The surface that the binder covers is a largely helical face of a four-helix bundle protein from a Saprospiraceae bacterium. It combines aromatic side chains, methionines and other nonpolar residues with several lysines and glutamates. The starting design is a 73-residue minibinder that meets this face with two helices joined by an aspartate-rich loop.

Target sequence: MNREAGRWKVKWEKGMVEMGEMGEKGGMRSGPDCMFTFQVDFHYLIMKKKHAFVKELKDRTKKNAINVILLLKAMGNSFDLKVIKYQLVKSATSVAANYRASCLARSQKEFHHKLCIVSEEIDETLFWLEIIKDLGPTYDKELMQRIVTESQEINRIIFKAKMKTRLNENNK

Starting binder sequence: MSRKLTKKEKKAALDVFLAMADEYVEVAPYIGSSDDDDDDDDLNFIRKSFAKFLREVMGFDDDQVEEVLSLVR

Predicted starting complex, target first:
């Protein structure tokens, strides 16, 4: 945060100086106060957009876990399936729970760690879904495809977030 | 009748675009983005905000805005 704030301020200050020169030549109807106001408004719009994304992803992870439970309720309960069902429900609900926990992180390092856990739980969820497919019980094929596709998309999102937080925490 | 922007005006506008892109990345950096299509959504958000900046802060007309936007594709 602090390292990034210093770089951000320098770039805005450079732009403000150059815009001031253009305003002196005419053609520009606003001065430095309008640029600063726009900068503040832009920061707010970024926060709003990113918070809406977090709210959406919390909902998506929760809904996906519920879809896993619904998929499994329609399947038989042989001994082998009971074990797989338990593991799959555990990993799928852990994705949602750990993502929500990551949003309460007190540092970039804690956030990154929580995202690593989410990533592991998504991979485990996909693994158990593959095991179910290979065993071939009767299941809702359309719901299975939705769960797999959504899990893969969530995995890509979490991977990108992990990379961003790793880079920001690298002091070297 | 729209005048063409000078090289200095284009450079100043591009410096602001880069600052806006960096701020977008740096504000709440732990909030992730989605797949490739959603990465385009991030760029479109920045470009839309930049076009608003060019119109409202710089006073550029539509032709001048399009001239600058063509540089940040």
């Amino acid at each position: 945060m602090n390292r990034e704030a210093g770089r951000w301020k320098v770039k805005w200050e450079k732009g403000m100086v150059e815009m001031g020169e253009m305003g002196e030549k005419g053609g520009m109807r606003s001065g430095p106060d309008c640029m600063f106001t726009f900068q503040v408004d832009f920061h707010y719009l970024i926060m709003k957009k990113k918070h809406a994304f977090v709210k959406e992803l919390k909902d998506r992870t929760k809904k996906n876990a519920i879809n896993v439970i619904l998929l499994l309720k329609a399947m038989g309960n042989s001994f082998d399936l009971k074990v797989i069902k338990y593991q799959l429900v555990k990993s799928a609900t852990s994705v949602a729970a750990n993502y929500r926990a990551s949003c309460l992180a007190r540092s970039q390092k804690e956030f990154h760690h929580k995202l690593c856990i989410v990533s592991e739980e998504i991979d485990e969820t996909l693994f158990w879904l593959e095991i179910i497919k290979d065993l071939g019980p009767t299941y809702d094929k359309e719901l299975m495809q939705r769960i797999v596709t959504e899990s893969q998309e969530i995995n890509r999102i979490i991977f990108k977030a992990k990379m961003k937080t790793r880079l920001n925490e690298n002091n070297k | 009748m729209s005048r063409k922007l000078t090289k200095k005006e284009k450079k100043a506008a591009l410096d602001v675009f880069l600052a806006m892109a960096d701020e977008y990345v740096e504000v709440a950096p732990y909030i992730g983005s989605s797949d490739d299509d959603d990465d385009d959504d991030d760029l479109n958000f920045i470009r839309k905000s930049f076009a608003k900046f060019l119109r409202e802060v710089m006073g550029f007309d539509d032709d001048q805005v399009e001239e600058v936007l063509s540089l940040v594709r």

Nothing here is measured: the structures are predictions, and every statement about binding is inferred from them. Each design is made from, and compared with, the best one so far, called the template. Replacements are always in the binder.

## Design 1: positions 30 and 31

Tyr30Trp + Ile31Asp scores far below the template. In the binder's first helix, Tyr30 rests against target Phe111, and Ile31 against target Lys50 and Phe53. The variant has no reliable pose. Tryptophan may be too bulky, or aspartate too polar beside a phenyl ring, but the two effects cannot be separated.

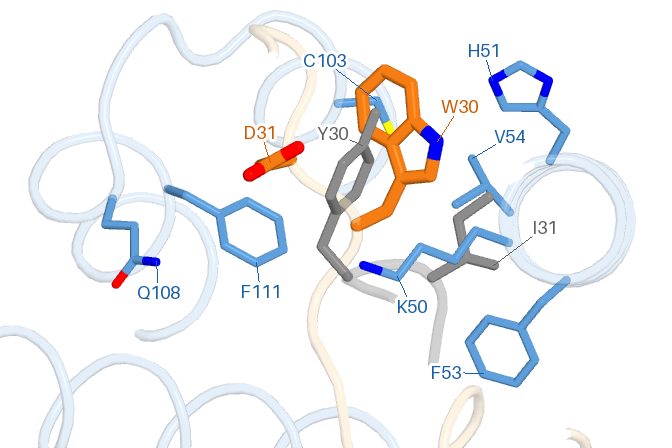
Tyr30Trp + Ile31Asp near target Lys50, Phe53 and Phe111, with old side chains in gray, new ones in orange and target residues in blue. Throughout, dashed lines are the polar contacts of just the one model drawn; the text follows the consensus of the predictions, so the two can differ.

## Design 2: position 23

Glu23Leu is predicted to be strongly deleterious. Glu23, in the first helix, lies against target Trp8, Phe42, His43 and Ile46 and hydrogen-bonds to Trp12 and His43. With leucine, the binder cannot be placed with confidence. The site looks hydrophobic, but its ring NH groups probably need a polar partner.

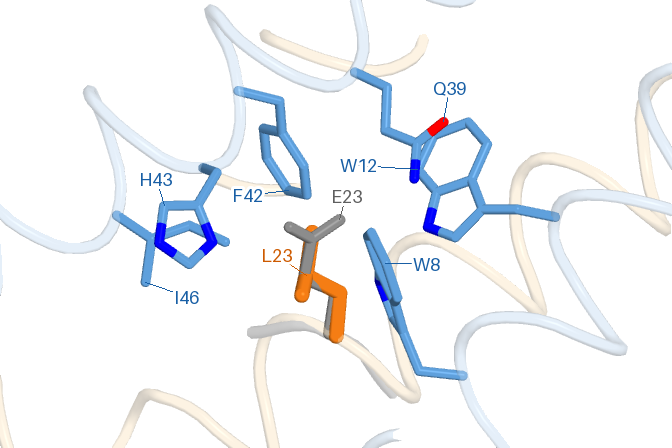
Glu23Leu laid onto the template's pose, among target Trp8, Trp12, Phe42 and His43.

## Design 3: positions 28, 35 and 58

Ala28Glu + Asp35Gly + Met58Arg underperforms badly in silico. In the template, Ala28 has no persistent contact, the backbone of loop residue Asp35 hydrogen-bonds to target Lys160, and Met58 in the second helix meets target Met19, Met22 and Met28. No dependable pose emerges. Two new charges and a more flexible loop arrive together, so the cause is open.

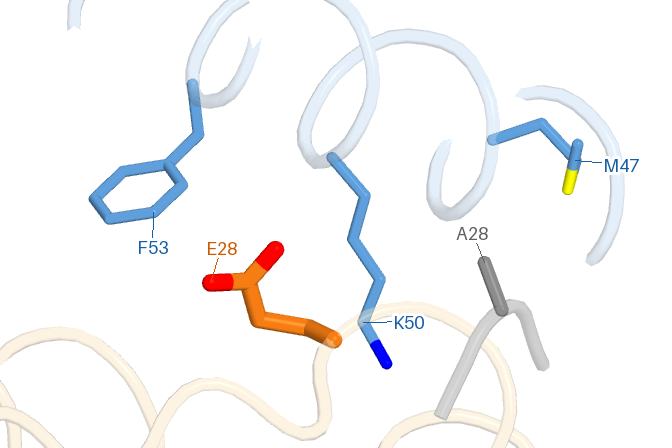
Ala28Glu laid onto the template's pose, near target Met47, Lys50 and Phe53.

## Design 4: position 16

With Val16Pro, predicted affinity is lower. Val16 touches target Met19, whereas proline keeps no steady contact and the binder docks differently. Proline lacks the backbone NH that a helix uses for hydrogen bonding, so it may distort the first helix.

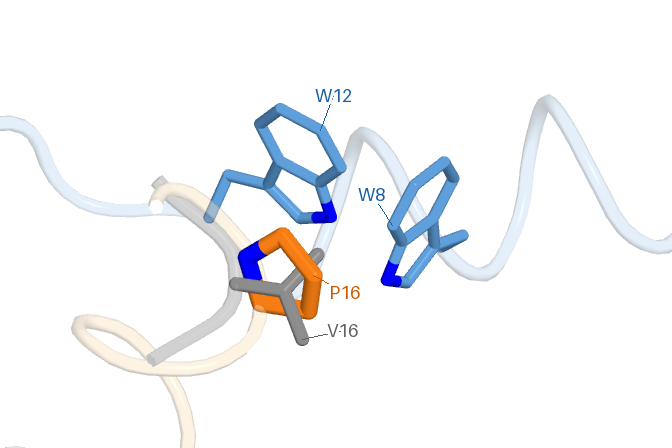
Val16Pro near target Trp8 and Trp12, with the old binder laid onto the new pose.

## Design 5: position 23

Glu23Met is predicted to bind much more weakly, and its placement is uncertain. Methionine is unbranched and flexible, but like leucine it cannot reproduce glutamate's hydrogen bonds to target Trp12 and His43. Two nonpolar shapes with the same outcome suggest that the carboxylate is what matters.

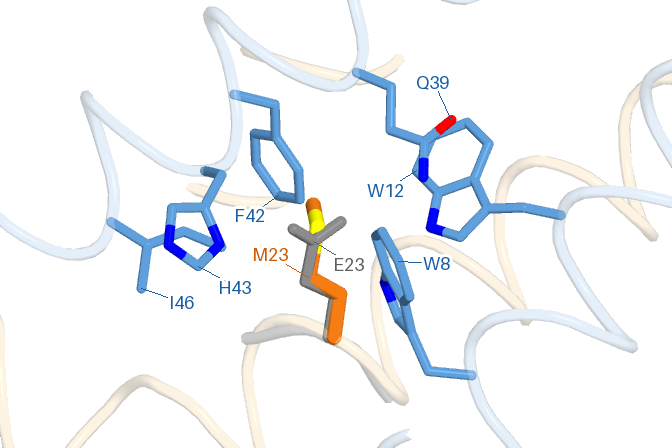
Glu23Met laid onto the template's pose, among target Trp8, Trp12, His43 and Ile46.

## Design 6: positions 23, 28 and 49

Glu23Leu + Ala28Tyr + Ser49Leu scores well below the template, by a large margin. Bulk is added at Ala28 and at Ser49, which faces target Phe42 from the second helix, yet no trustworthy pose appears. Glu23Leu does as much alone, so we learn only that the other replacements do not rescue it.

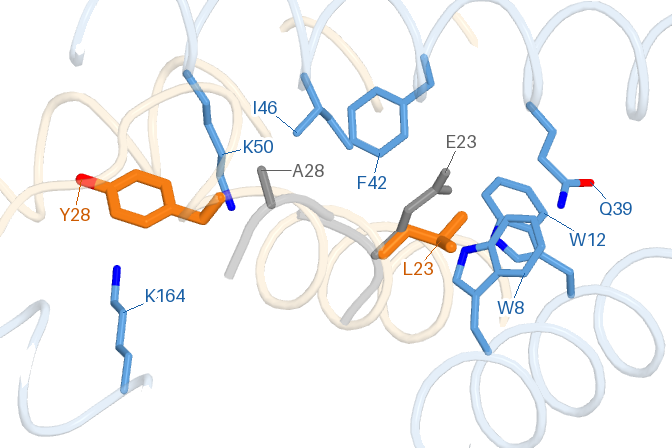
Glu23Leu + Ala28Tyr laid onto the template's pose, with target Trp12, Phe42, Lys50 and Lys164.

## Design 7: position 30

Tyr30Arg underperforms the template in silico. Arginine leaves target Phe111 for Gln108, and binder Glu26 is no longer close to the like charge of target Glu4. That relief apparently does not make up for the lost contact between aromatic rings.

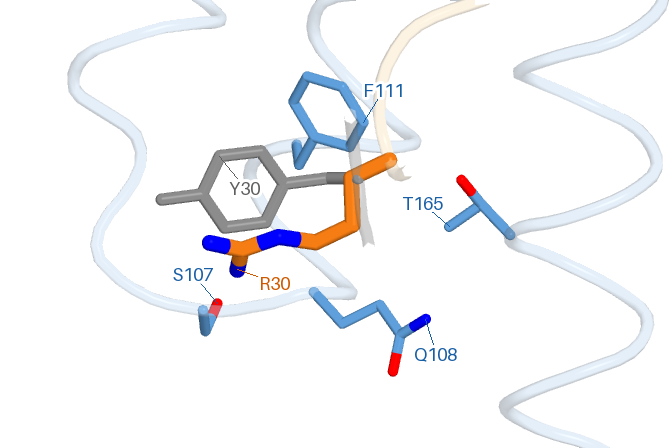
Tyr30Arg beside target Gln108 and Phe111.

## Design 8: positions 25 and 27

Val25Ala + Val27Phe is predicted to bind more tightly. Val27 reaches only target Ile46, while phenylalanine spans His43, Ile46 and Met47. Position 25, previously without a steady contact, gains a backbone hydrogen bond to target Asn168. Elsewhere, binder Ala19 shifts from target Trp12 to Trp8, and binder Ala12 and Glu23 stop packing against Glu18 and His43, respectively.

The larger ring plausibly covers more nonpolar surface, and alanine suits a helix better than valine, though neither replacement is tested alone. This design becomes the template.

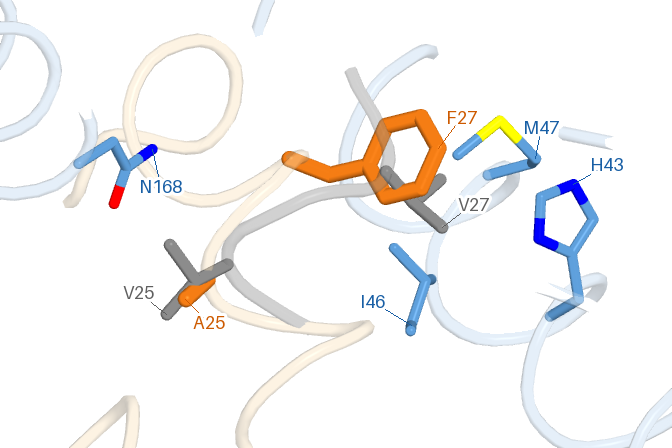
Val25Ala + Val27Phe with target His43, Ile46, Met47 and Asn168, the old binder laid onto the new pose.

## Design 9: positions 49 and 58

Ser49Gln + Met58Arg is predicted to be neutral and is not kept. Gln49 still meets target Phe42, and Arg58 still meets target Met19, presumably through its aliphatic stem. Binder Lys52 gains target Phe38 while binder Phe45 loses Leu45 and Ile46, among other shifts that seem to cancel.

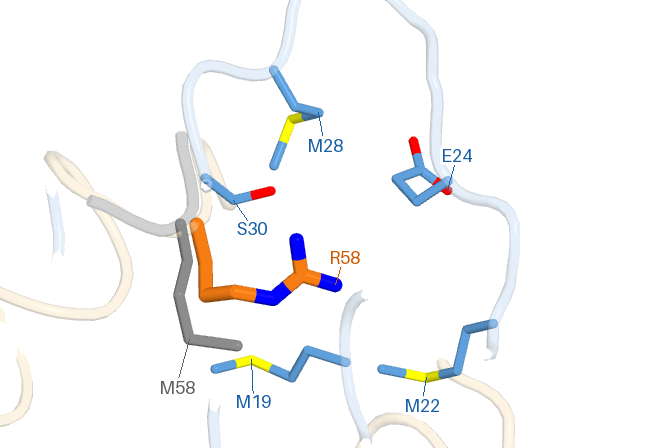
Met58Arg near target Met19, Met22 and Met28.

## Design 10: position 45

Predicted affinity is far lower with Phe45Met. From the second helix, Phe45 lies across target Phe42, Leu45, Ile46 and Lys49. Methionine leaves the pose unresolved. A broad, rigid ring may be needed for this patch, or to support the binder's own fold.

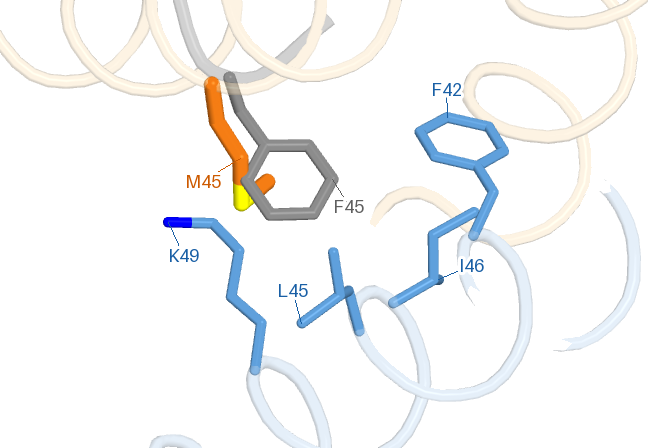
Phe45Met laid onto the template's pose, against target Phe42, Leu45, Ile46 and Lys49.

## Design 11: position 28

Ala28Glu, now alone, is predicted to be deleterious. Alanine only grazes target Lys164, and glutamate presses against it without forming a salt bridge. Lys164 loses its hydrogen bond to the backbone of binder Ile31 and its salt bridge to binder Asp38, and Ala25 loses its bond to target Asn168. The longer side chain seems to disturb more than its charge contributes.

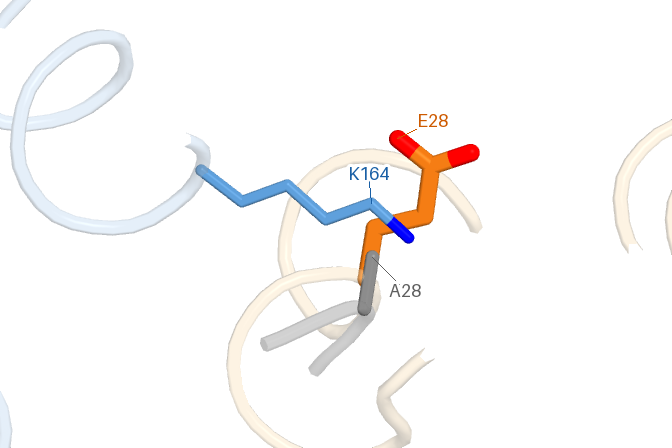
Ala28Glu beside target Lys164.

## Design 12: positions 41 and 44

Asp41Glu + Asn44Arg scores level with the template and is not carried forward. Neither second-helix position has a lasting target contact before or after, which fits the unchanged prediction.

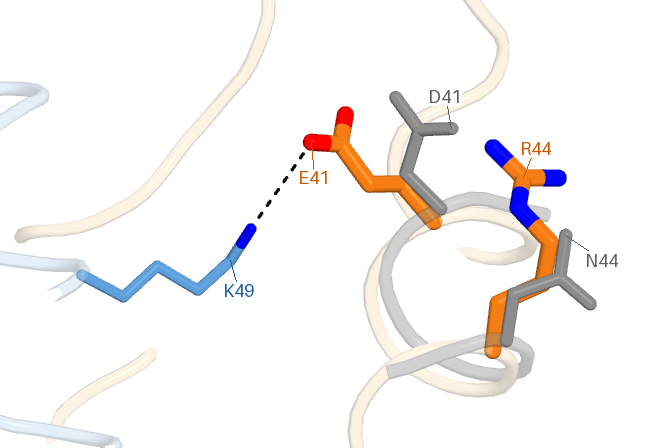
Asp41Glu + Asn44Arg, with target Lys49.

## Design 13: positions 27, 34 and 49

Phe27Val + Ser34Ala + Ser49Gln is predicted to bind far more weakly, with no convincing pose. Ser34 only skims target Glu153, Ile157 and Lys160, and Gln49, facing target Phe42, is tolerated in design 9. Removing the ring from target His43, Ile46 and Met47 is therefore the likeliest cause, although it is not isolated.

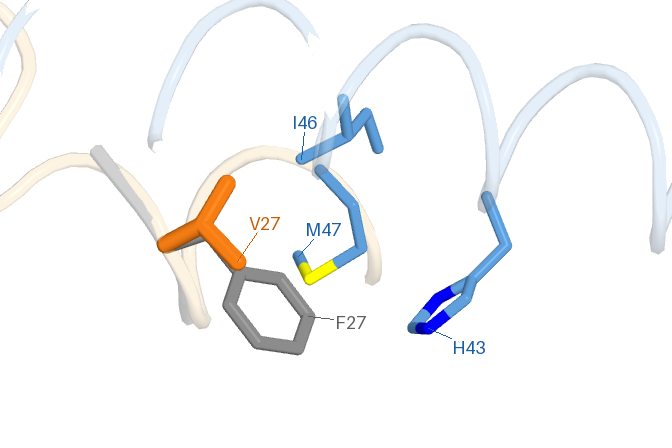
Phe27Val laid onto the template's pose, near target His43, Ile46 and Met47.

## Design 14: position 31

Ile31Met outperforms the template in silico and takes its place. Methionine keeps isoleucine's contacts with target Lys49 and Lys50 and adds Ile46. Target Lys164 loses both its hydrogen bond to this residue's backbone and its salt bridge to binder Asp38. The better score suggests that a longer, flexible nonpolar chain fits well along the hydrocarbon stems of the lysines.

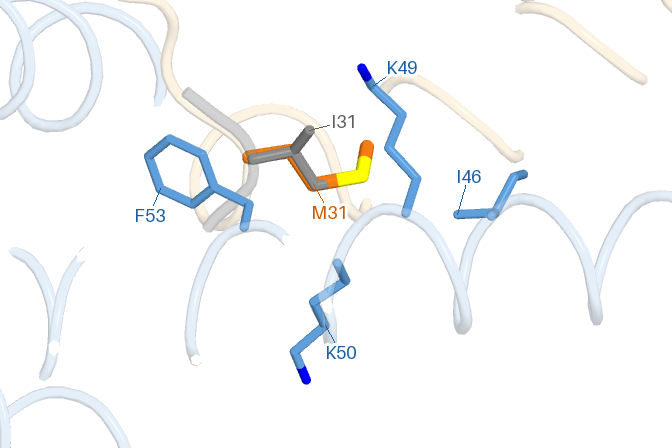
Ile31Met among target Ile46, Lys49, Lys50 and Phe53.

## Design 15: positions 27 and 33

Phe27Val + Ser33Leu scores far below the template. The binder changes pose, and position 27 trades target His43, Ile46 and Met47 for Lys164. In the loop, Ser33 just brushes target Ile157 and Lys160, whereas Leu33 settles on Lys50, His51 and Val54. Leucine may favor the new arrangement, but Phe27Val is common to this design and design 13, again pointing to the ring.

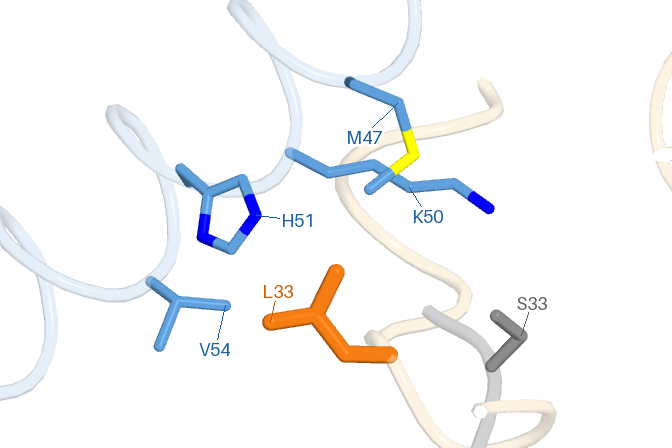
Ser33Leu near target Lys50, His51 and Val54, with the old binder laid onto the new pose.

## Design 16: positions 29 and 35

Pro29Leu + Asp35Gln is predicted to be highly deleterious. Position 29 keeps target Lys164 but exchanges Thr165 for Asn168, and Gln35 retains the backbone bond to target Lys160. Binder Ala25 and Glu26 lose backbone bonds to target Asn168 and Gln108, and binder Phe45 leaves Phe42, although Lys164 regains its bonds to binder residues 31 and 38.

Proline may shape the end of the first helix, and aspartate's charge may suit the nearby lysines. The contacts do not settle which matters.

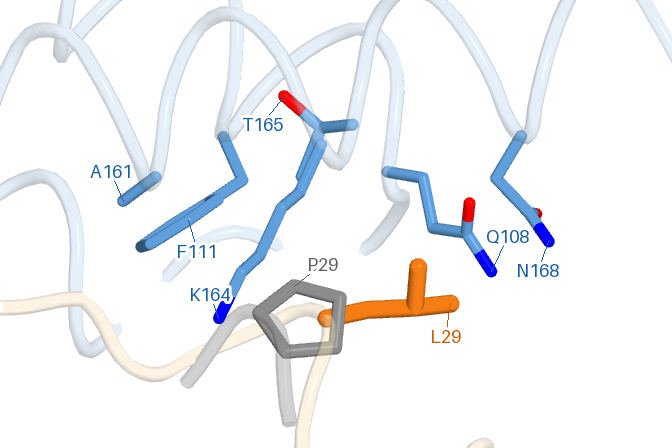
Pro29Leu near target Lys164, Thr165 and Asn168.

## Design 17: positions 32, 41 and 49

With Gly32Ala + Asp41Glu + Ser49Gln, predicted affinity is higher, and all three enter the template. Gly32, in the loop, hardly reaches target Phe53 and Lys164, while alanine nestles against Lys160 and Ala161. Glu41 makes no steady contact, and Gln49 stays on target Phe42. Binder Glu23 gains a hydrogen bond to target Trp8 and packing with Phe42, and Asp38 recovers its salt bridge to Lys164. Binder Val16, Tyr30 and Phe45 each lose a contact.

Since the other two replacements appear in neutral designs, Ala32 is the likeliest contributor, perhaps by stiffening the loop, but it is never tested alone.

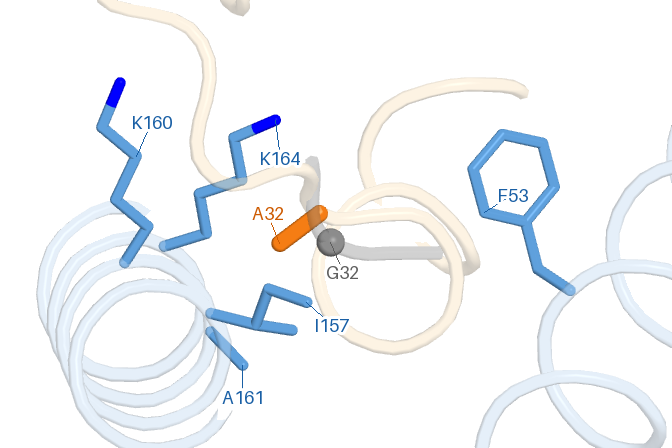
Gly32Ala beside target Lys160, Ala161 and Lys164.

## Design 18: positions 20, 24 and 35

Met20Ile + Tyr24Lys + Asp35Ser underperforms severely in silico and yields no reliable pose. In the template, Met20 sits among target Trp12, Phe38 and Phe42, Tyr24 lies on Ile46 and Lys49, and the Asp35 backbone binds Lys160. Branching at position 20, a positive charge facing a lysine, or the loss of an acid could each be responsible.

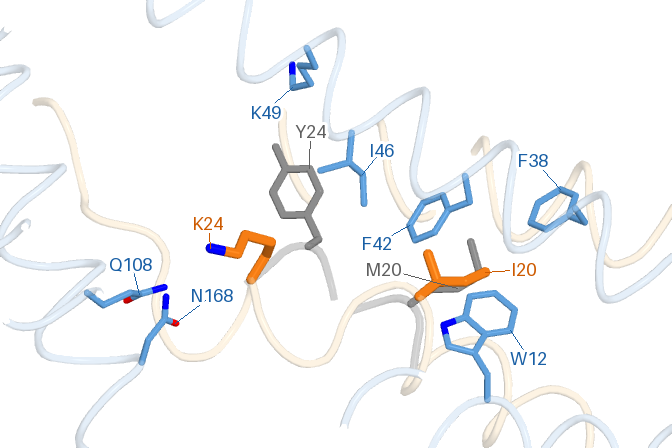
Met20Ile + Tyr24Lys laid onto the template's pose, with target Trp12, Phe38, Phe42, Ile46 and Lys49.

## What this target wants

Design 17 is the best overall, scoring far above the start with a confidently predicted interface. It carries Val25Ala + Val27Phe + Ile31Met + Gly32Ala + Asp41Glu + Ser49Gln.

Final binder sequence: MSRKLTKKEKKAALDVFLAMADEYAEFAPYMASSDDDDDDEDLNFIRKQFAKFLREVMGFDDDQVEEVLSLVR

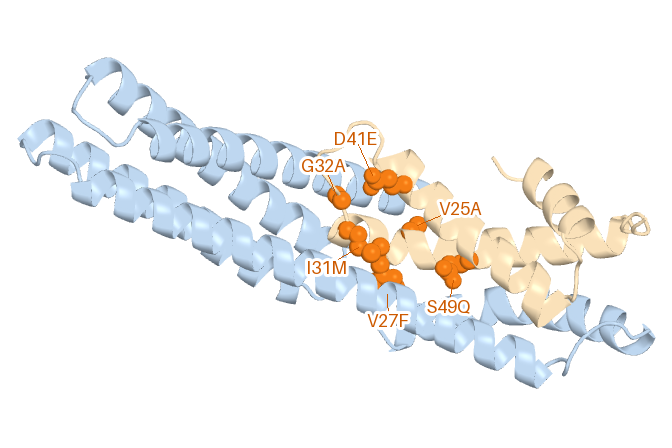
The final complex, with the target in pale blue, the binder in pale orange and side chains that differ from the start as orange spheres.

The predictions favor nonpolar packing around one polar anchor, binder Glu23, which in the final model hydrogen-bonds to target Trp8 and His43. They favor aromatic rings at binder positions 27 (on target His43, Ile46 and Met47), 30 (on Phe111) and 45 (by Lys49), and methionine at 31 along target Lys49 and Lys50. Alanine suits position 28.

With less certainty, because they change only in combination, the predictions favor alanine at binder positions 25 and 32 and keeping Met20, Tyr24, Pro29 and the acidic stretch facing target Lys160 and Lys164. Positions 41, 44, 49 and 58 appear more permissive.

They disfavor a nonpolar side chain at binder position 23, proline at 16, glutamate at 28, and giving up the rings at 27, 30 or 45.